Design review of an antibody Fv against a DUF1850 domain-containing protein from Alphaproteobacteria

Target sequence: MNVCLLAGVLYTLSWTHSVEKVTWEEDWRVSKGRLVLVEARIQGSGAGMEPGEDAVLKNGFWRWRPKIPPLDRLILTQSYYATDYRLCWLGECHAMSDLAPDAPTVELTACP

Starting Fv, with heavy (HC) and light (LC) chains each numbered sequentially: VH: QVQLQQPGAELVKPGASVKLSCKASGYTYPNSYIHWVKQRPGHGLEWIGEIWSLSGYTNYNEKIQKKATLTADKSSSTAFMQLSSLTSEDSAVYYCARWYEGIDVYVWGAGTTVTVSS VL: DILLTQSPAILSVSPGERVSFSCRASQSVRILLHWYQQRTNGSPRLLIKYASLSESGIPSRFSGSGSGTDFTLSINSVESEDIANYYCQQIYKRPLTFGSGTKLEIK

Backbone model:
């Protein structure tokens, strides 16, 4: 199942991480036909889960900017690693199961 | 791009221990799992276990004799596997593979050939 | 443990032929199955993930299909560089397991 992302829109991907059972969030946008990770966040109340030295704890989340290149696609698959992906944009949030019913895998790409 | 660096070969004596390394370069993305896979000469692939790089949480293959201890150093992006009480049956190529879960990127190392010999 | 059965152990085909590799799981793994190529003295190379999705940089002649217990990797026109062992791997349930492999030979 393919879902395309619009240029000029910020998308927040969130899920519960299988190991620590905390909320993980990522902000994505489209740039030059590819997906750019803008910011990553891990829910936390204090030290012990710092994702790196540049992370800042704010509003119950560790926040940082991961250094990865733009991606042509992002594949979300429900497994024992993650089962509750949600995608939010323009003030609305949607479970992946609502966006792609009965699809175990969702592929995110830039809209043409 | 992302690359995993593993030493090419290790020669060890029976009964000894060895610590294998797997260093990632290219990405600063802490949500990753490092898997270790054993391949004996003429055999298929056997999953040893995994470690989550951020916290060091591990899962091991319970159906094989525990020989491995997995650790990770997130500041250096390096995972380690220590193999203990080595016998000739531990002679194999040991691969690390890294899965960056939130971005679904897979990378395999070239493997370390461990030879256990008197 | 989830057993992955690959049969036959060896496939021998002529260049340009279509070939299919079979992987059968002892219980449903849904679509949580990967296919790997391993050339002699090489490391495993991920070809197909989640039963049917090609990894980046994989030639279009490779495709995967199936769900549940029965999975197929196909090469629609075999080339000499495709000589290798092919393994399936399930990631549905720990411990992660691989099939025993199928060796592809070119006549």
């Amino acid at each position: 199942m393919n879902v395309c992302l619009l240029a000029g829109v910020l998308y927040t991907l969130s899920w519960t991480h299988s190991v620590e059972k905390v909320t993980w969030e990522e902000d994505w946008r489209v740039s030059k036909g590819r997906l750019v990770l803008v910011e990553a966040r891990i829910q936390g109340s204090g030290a012990g889960m710092e994702p790196g030295e540049d992370a800042v704890l704010k509003n119950g989340f560790w926040r940082w900017r991961p250094k990865i290149p733009p991606l042509d696609r992002l594949i979300l698959t429900q497994s024992y690693y993650a089962t509750d992906y949600r995608l939010c944009w323009l003030g609305e949030c949607h479970a992946m199961s609502d966006l792609a019913p009965d699809a175990p895998t969702v592929e995110l790409t830039a809209c043409p | 791009q992302v690359q995993l660096q593993q030493p090419g070969a290790e020669l060890v004596k029976p009964g000894a221990s060895v610590k294998l390394s797997c260093k990632a370069s290219g990405y600063t993305y802490p949500n990753s799992y490092i898997h270790w896979v054993k391949q004996r000469p003429g055999h298929g692939l056997e999953w040893i276990g995994e470690i989550w790089s951020l916290s060091g949480y591990t899962n091991y293959n319970e159906k094989i004799q525990k020989k491995a201890t997995l650790t990770a150093d997130k500041s250096s992006s390096t995972a380690f596997m220590q193999l203990s009480s080595l016998t000739s049956e531990d002679s194999a190529v040991y691969y690390c593979a890294r899965w960056y879960e939130g971005i679904d990127v897979y990378v395999w190392g070239a493997g370390t050939t461990v030879t256990v010999s008197s | 443990d989830i057993l992955l059965t690959q049969s036959p152990a060896i496939l021998s085909v002529s260049p340009g032929e279509r070939v299919s590799f079979s992987c059968r799981a002892s219980q449903s793994v849904r679509i949580l199955l990967h296919w790997y190529q391993q050339r002699t003295n090489g490391s495993p190379r991920l070809l197909i993930k989640y039963a049917s999705l090609s990894e980046s940089g994989i030639p279009s002649r490779f495709s995967g299909s199936g769900s549940g217990t029965d999975f197929t990797l196909s090469i629609n026109s075999v080339e000499s560089e495709d000589i290798a062992n092919y393994y399936c791997q399930q990631i549905y349930k720990r411990p992660l397991t691989f099939g025993s492999g199928t060796k592809l030979e070119i006549k």

Every structure and binding outcome here is computed, and none has been measured.

Round 1. HC T28H/G102D replaces a threonine that hydrogen-bonds to the backbone of target K67 and a glycine that grazes target W15, E26 and L74. The variant is predicted to associate far less readily than the starting design and is dropped. No reliable pose emerges, though an aspartate near target E26 could plausibly be repelled.

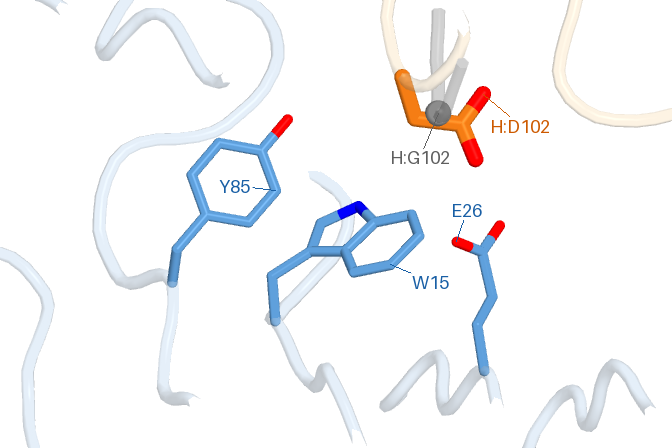
HC G102D, with the old residue in gray, the new in orange and target W15, E26 and Y85 in blue. Each close-up shows one of several predicted models, with close polar atoms joined by dashes; the description keeps to bonds found in a majority of the models.

Round 2. HC T28Q/Y57I changes the same threonine and a tyrosine resting on target V19. The computed verdict is unfavorable, and neither mutation stays. HC Q28 keeps the backbone pairing with target K67 but loses the side-chain hydrogen bond, and HC Y29 leaves target P66. HC I57 still meets target V19, so a looser CDR-H1 may be the cost.

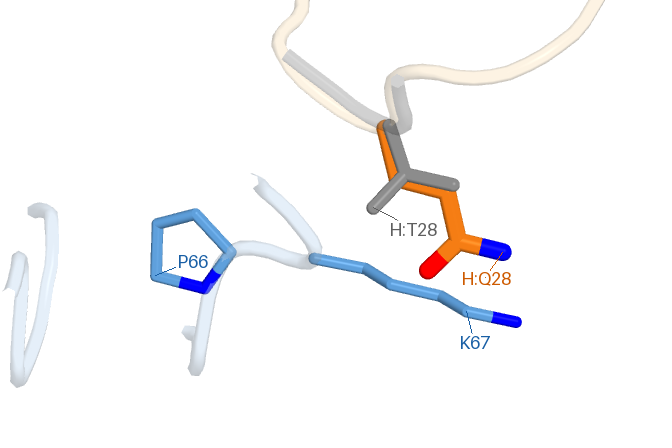
HC T28Q beside target P66 and K67.

Round 3. HC Y33F/L54G alters a tyrosine that hydrogen-bonds to target S18 amid H17, V19 and Y81, and a leucine against target M49. The modelled interface is likely far worse, so the running best stands. The pose is uncertain; losing either the hydroxyl or the leucine's bulk could be responsible.

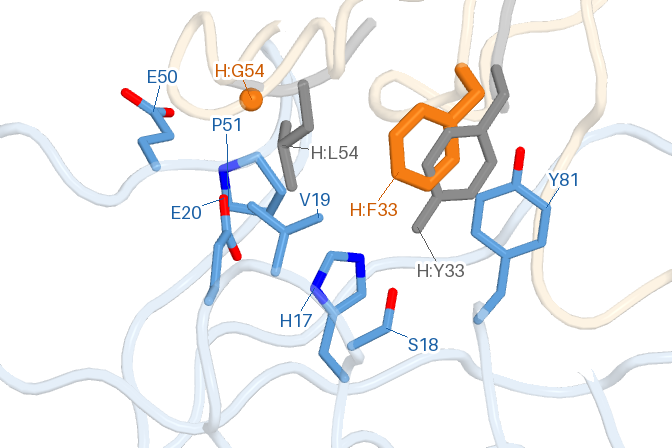
HC Y33F/L54G with target H17, S18, V19 and Y81.

Round 4. HC W52F/W99I replaces two tryptophans: the first hydrogen-bonds to target H17 and covers V19, E20 and M49, while the second meets target Y81. The pair sharply lowers predicted affinity and is discarded. The variant cannot be placed confidently, but both replacements are smaller and neither can donate a side-chain hydrogen bond.

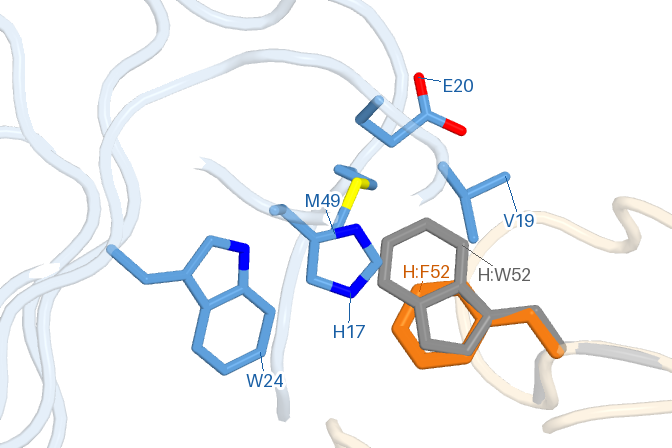
HC W52F among target H17, V19, E20 and M49.

Round 5. HC S55N/LC L96F changes a serine hydrogen-bonded to target E20 and a leucine against target Y80. This variant is expected to associate more readily and becomes the running best. HC N55 trades that bond for contact with target M49, LC F96 meets target Y81, and LC R94 gains a hydrogen bond to target Y80. Added aromatic packing is a plausible explanation.

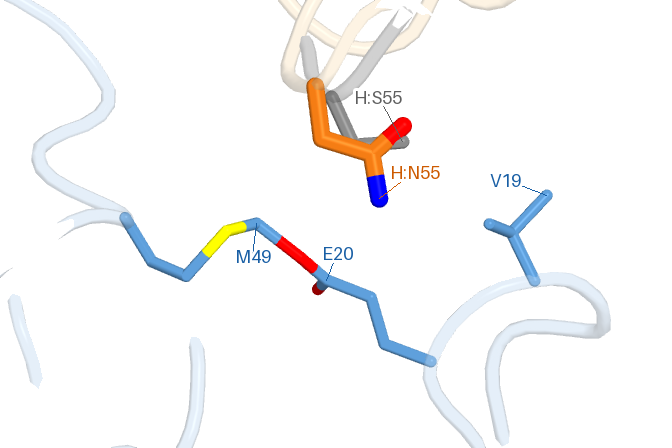
HC S55N near target V19, E20 and M49.

Round 6. LC I31V/R94E alters an isoleucine on target P104 and the arginine that lies against and hydrogen-bonds to target Y80. The predicted verdict is strongly unfavorable, and both mutations are left behind. Without a dependable pose, the contacts cannot say whether the shorter side chain or the reversed charge matters.

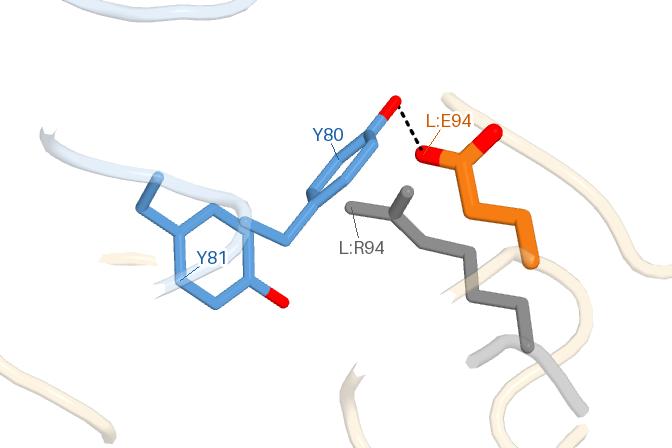
LC R94E beside target Y80 and Y81.

Round 7. HC N55S/LC R94P reverts the asparagine touching target M49 and again replaces the arginine on target Y80. The modelled interface is likely better, making this the running best. LC P94 rests against target Y80, while HC S55 only skims target V19 and E20. HC E50 regains packing with target Y81, and HC E101 hydrogen-bonds to target W15. Proline may steady CDR-L3, and the arginine's hydrogen bond appears dispensable.

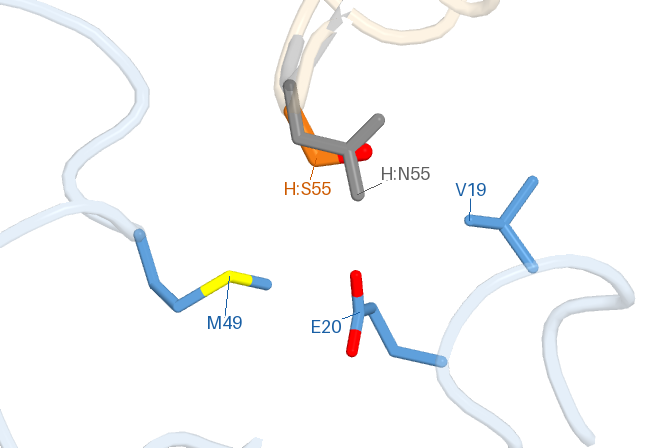
HC N55S near target V19, E20 and M49.

Round 8. HC S55N/Y57S changes that lightly engaged serine and the tyrosine on target V19. Introducing both keeps predicted affinity about level, and the running best is retained. HC N55 hydrogen-bonds to target E20, while HC S57 scarcely reaches target V19. The changes may cancel, or both may matter little.

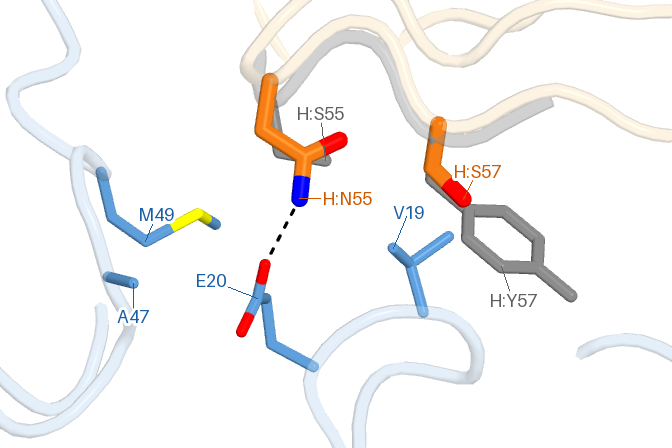
HC S55N/Y57S with target V19, E20, A47 and M49.

Round 9. HC Y27N/G102S replaces a tyrosine lying on target I68 and P69 and the glycine near target W15, E26, W28 and L74. The variant is predicted to associate less readily and is dropped. HC S102 contacts target W15 and hydrogen-bonds to target E26, but HC N27 finds no lasting partner. HC T28 loses its backbone pairing with target K67 and HC N31 its bond to target H17, suggesting that CDR-H1 loosens.

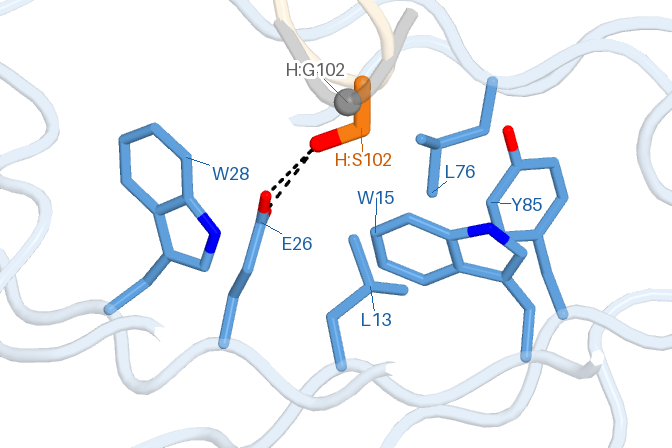
HC G102S among target W15, E26, W28 and Y85.

Round 10. HC Y57F/LC Y92D changes one tyrosine on target V19 and another that brushes target Y80. The computed verdict is roughly neutral, and neither mutation is adopted. HC F57 and LC D92 keep those contacts, and HC W52 picks up target M49. Neither the first tyrosine's hydroxyl nor the second's ring seems essential.

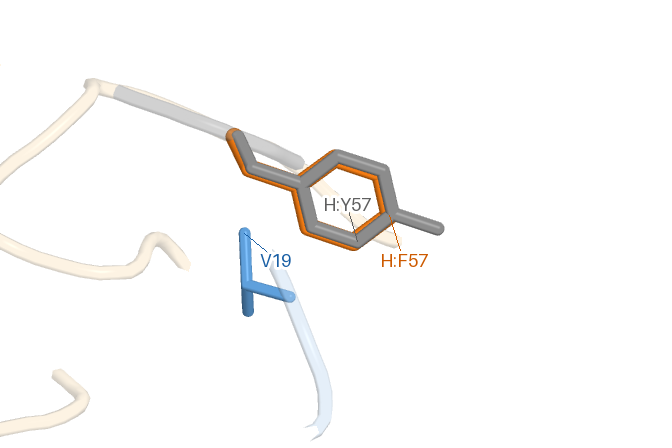
HC Y57F beside target V19.

Round 11. HC W52Y/D104N alters the tryptophan that hydrogen-bonds to target H17 and covers V19 and E20, plus an aspartate against target I75. The modelled interface is likely better, and the variant becomes the running best. HC Y52 preserves the bond to target H17, and HC H35 gains one to target Y81. HC N104 contacts target L74 and hydrogen-bonds to target Y85 and the I75 backbone. An amide can donate hydrogen bonds where a carboxylate cannot, which may help, although neither mutation is tested alone.

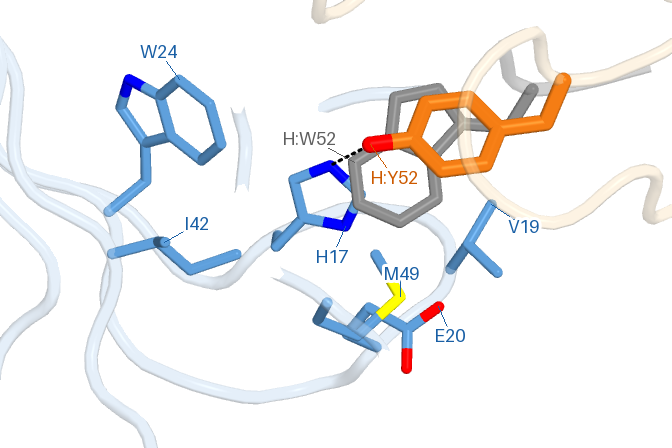
HC W52Y among target H17, V19, E20 and M49.

Round 12. LC K49V/Y50H replaces a lysine close to the like-charged target R73 and a tyrosine spanning target I75 and T77. Together they greatly lower predicted affinity and are discarded. LC V49 makes no stable contact, LC H50 hydrogen-bonds to target T77 but leaves I75, and HC N104 loses target L74 and Y85. These losses probably outweigh any relief of repulsion.

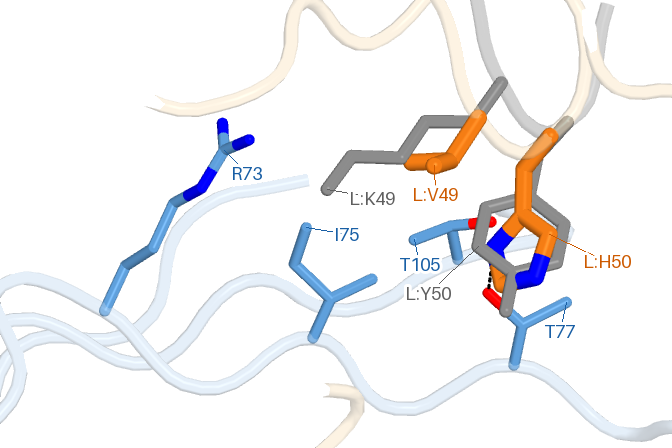
LC K49V/Y50H with target R73, I75, T77 and T105.

Round 13. HC N59D/LC L53S changes an asparagine grazing target Y80 and a leucine against target I75 and T105. The variant is expected to associate far less readily, so the running best stands. HC D59 remains peripheral, while LC S53 hardly reaches target I75 and E107. Hydrogen bonds from HC E101 to target W15 and from HC N104 to target Y85 disappear. Lost hydrophobic cover is a likely contributor.

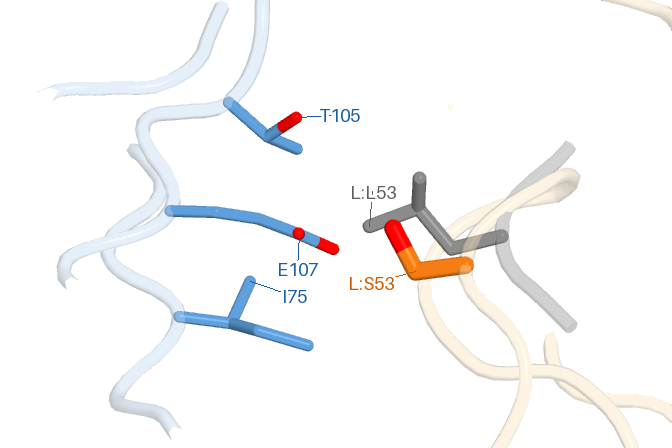
LC L53S near target I75, T105 and E107.

Round 14. HC H35F/G102L replaces a histidine hydrogen-bonded to target Y81 and the glycine loosely surrounded by target L13, W15, E26, W28 and L74. The predicted verdict is strongly unfavorable, and neither mutation stays. HC L102 reaches target L13 and W15, but HC F35 has no steady partner, and HC N31 and Y33 lose their bonds to target H17 and S18. Extra bulk at either site may displace CDR-H1.

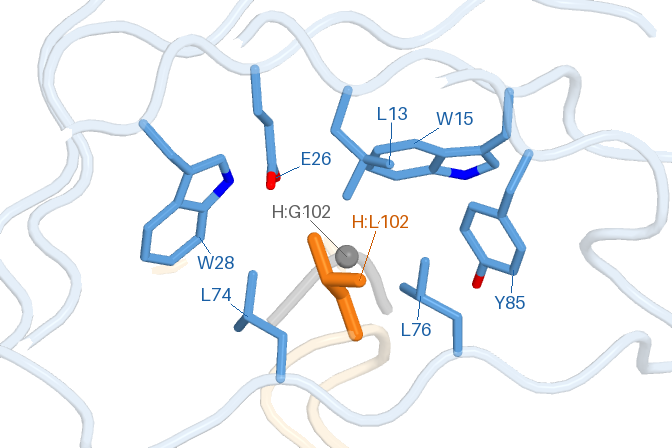
HC G102L among target L13, W15, E26, W28 and L74.

Round 15. HC E50L/LC S56Q alters a glutamate hydrogen-bonded to target Y81 and a serine skimming target R73. The modelled interface is likely far worse, and the pair is dropped. LC Q56 gains a hydrogen bond to target D72, but HC L50 only brushes target Y81, and HC N104 loses target L74 and Y85. A peripheral bond probably cannot make up for depriving the tyrosine hydroxyl of a partner.

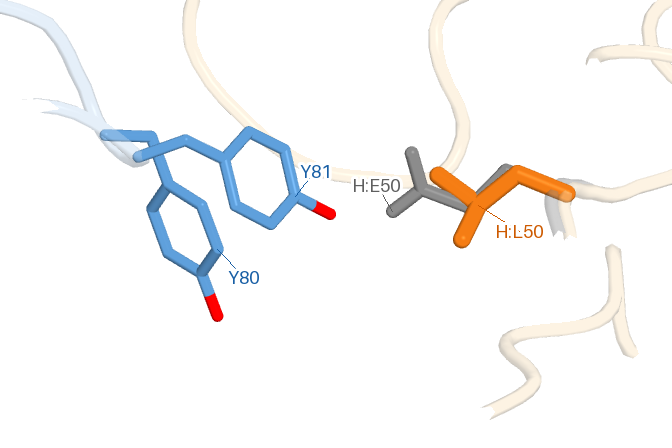
HC E50L beside target Y80 and Y81.

Round 16. HC Y52W/LC F96L restores two starting residues, replacing the tyrosine on target H17 and V19 and the phenylalanine across target Y80 and Y81. The reversions lower predicted affinity and are not kept. HC W52 reaches target I42 and M49 but lacks the bond to target H17, LC L96 loses target Y80, and HC H35 and E101 lose bonds to target Y81 and W15. At least one of the replaced residues appears to help.

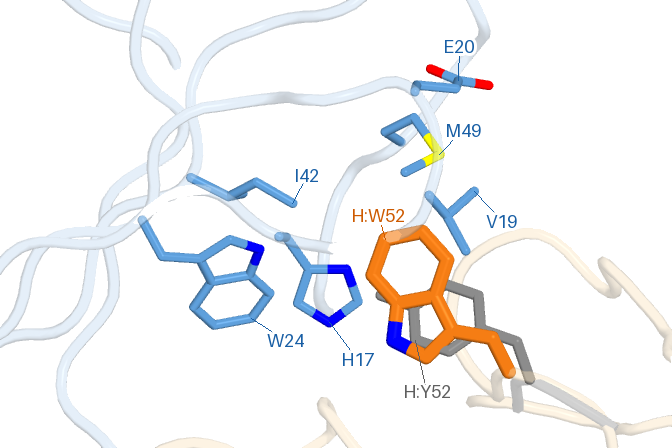
HC Y52W among target H17, V19, I42 and M49.

Round 17. HC G102S/LC L53Q changes the glycine near target W15 and E26 and the leucine on target I75 and T105. The variant is predicted to associate less readily and is set aside. HC S102 contacts target W15 and Y85 and hydrogen-bonds to target E26, but LC Q53 makes only glancing contacts, and HC N104 loses target L74 and the I75 backbone. Weaker hydrophobic packing or a shifted CDR-H3 could explain this.

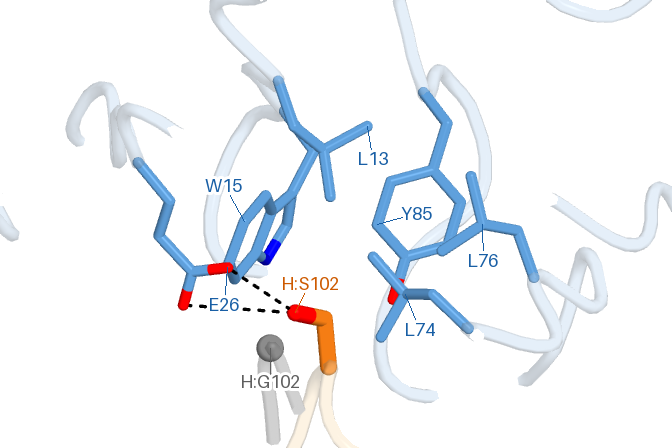
HC G102S among target W15, E26, L74 and Y85.

The best design overall comes from round 11 and carries HC W52Y/D104N and LC R94P/L96F. It is predicted to bind far better than the start, with a confidently modelled interface.

Final sequence: VH: QVQLQQPGAELVKPGASVKLSCKASGYTYPNSYIHWVKQRPGHGLEWIGEIYSLSGYTNYNEKIQKKATLTADKSSSTAFMQLSSLTSEDSAVYYCARWYEGINVYVWGAGTTVTVSS VL: DILLTQSPAILSVSPGERVSFSCRASQSVRILLHWYQQRTNGSPRLLIKYASLSESGIPSRFSGSGSGTDFTLSINSVESEDIANYYCQQIYKPPFTFGSGTKLEIK

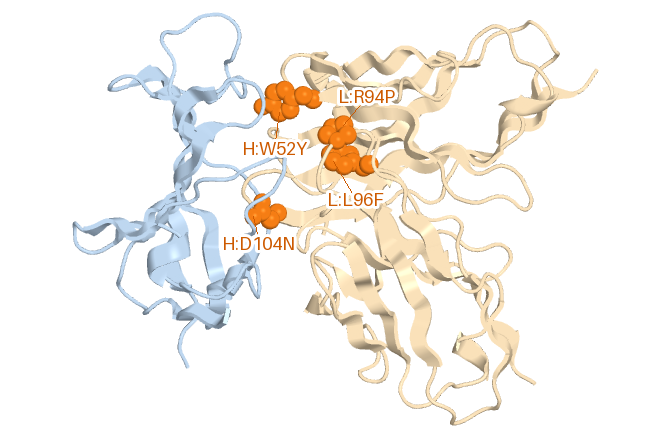
The whole final complex, with the target in pale blue, the binder in pale orange and side chains that differ from the start as orange spheres.

Because mutations come in pairs, preferences at single positions are inferences. Around target Y80 and Y81, the predictions favor ring packing from LC P94, LC F96 and HC W99, with hydrogen-bonding partners at HC H35 and E50. Along target H17 to V19, they favor aromatics that also hydrogen-bond, as HC Y33 and Y52 do. Target I75 appears to want hydrophobic cover from LC Y50 and L53, with a neutral amide at HC N104 for its backbone. HC Y27 and T28 supply a ring and a small hydroxyl side chain for target K67 to P69.

HC 55, HC 57 and LC 92 look more tolerant. The predictions disfavor polar replacements for LC L53 and nonpolar ones at HC 35 or 50. They also favor leaving glycine at HC 102: every variant with a side chain there fares worse, even when it adds contacts.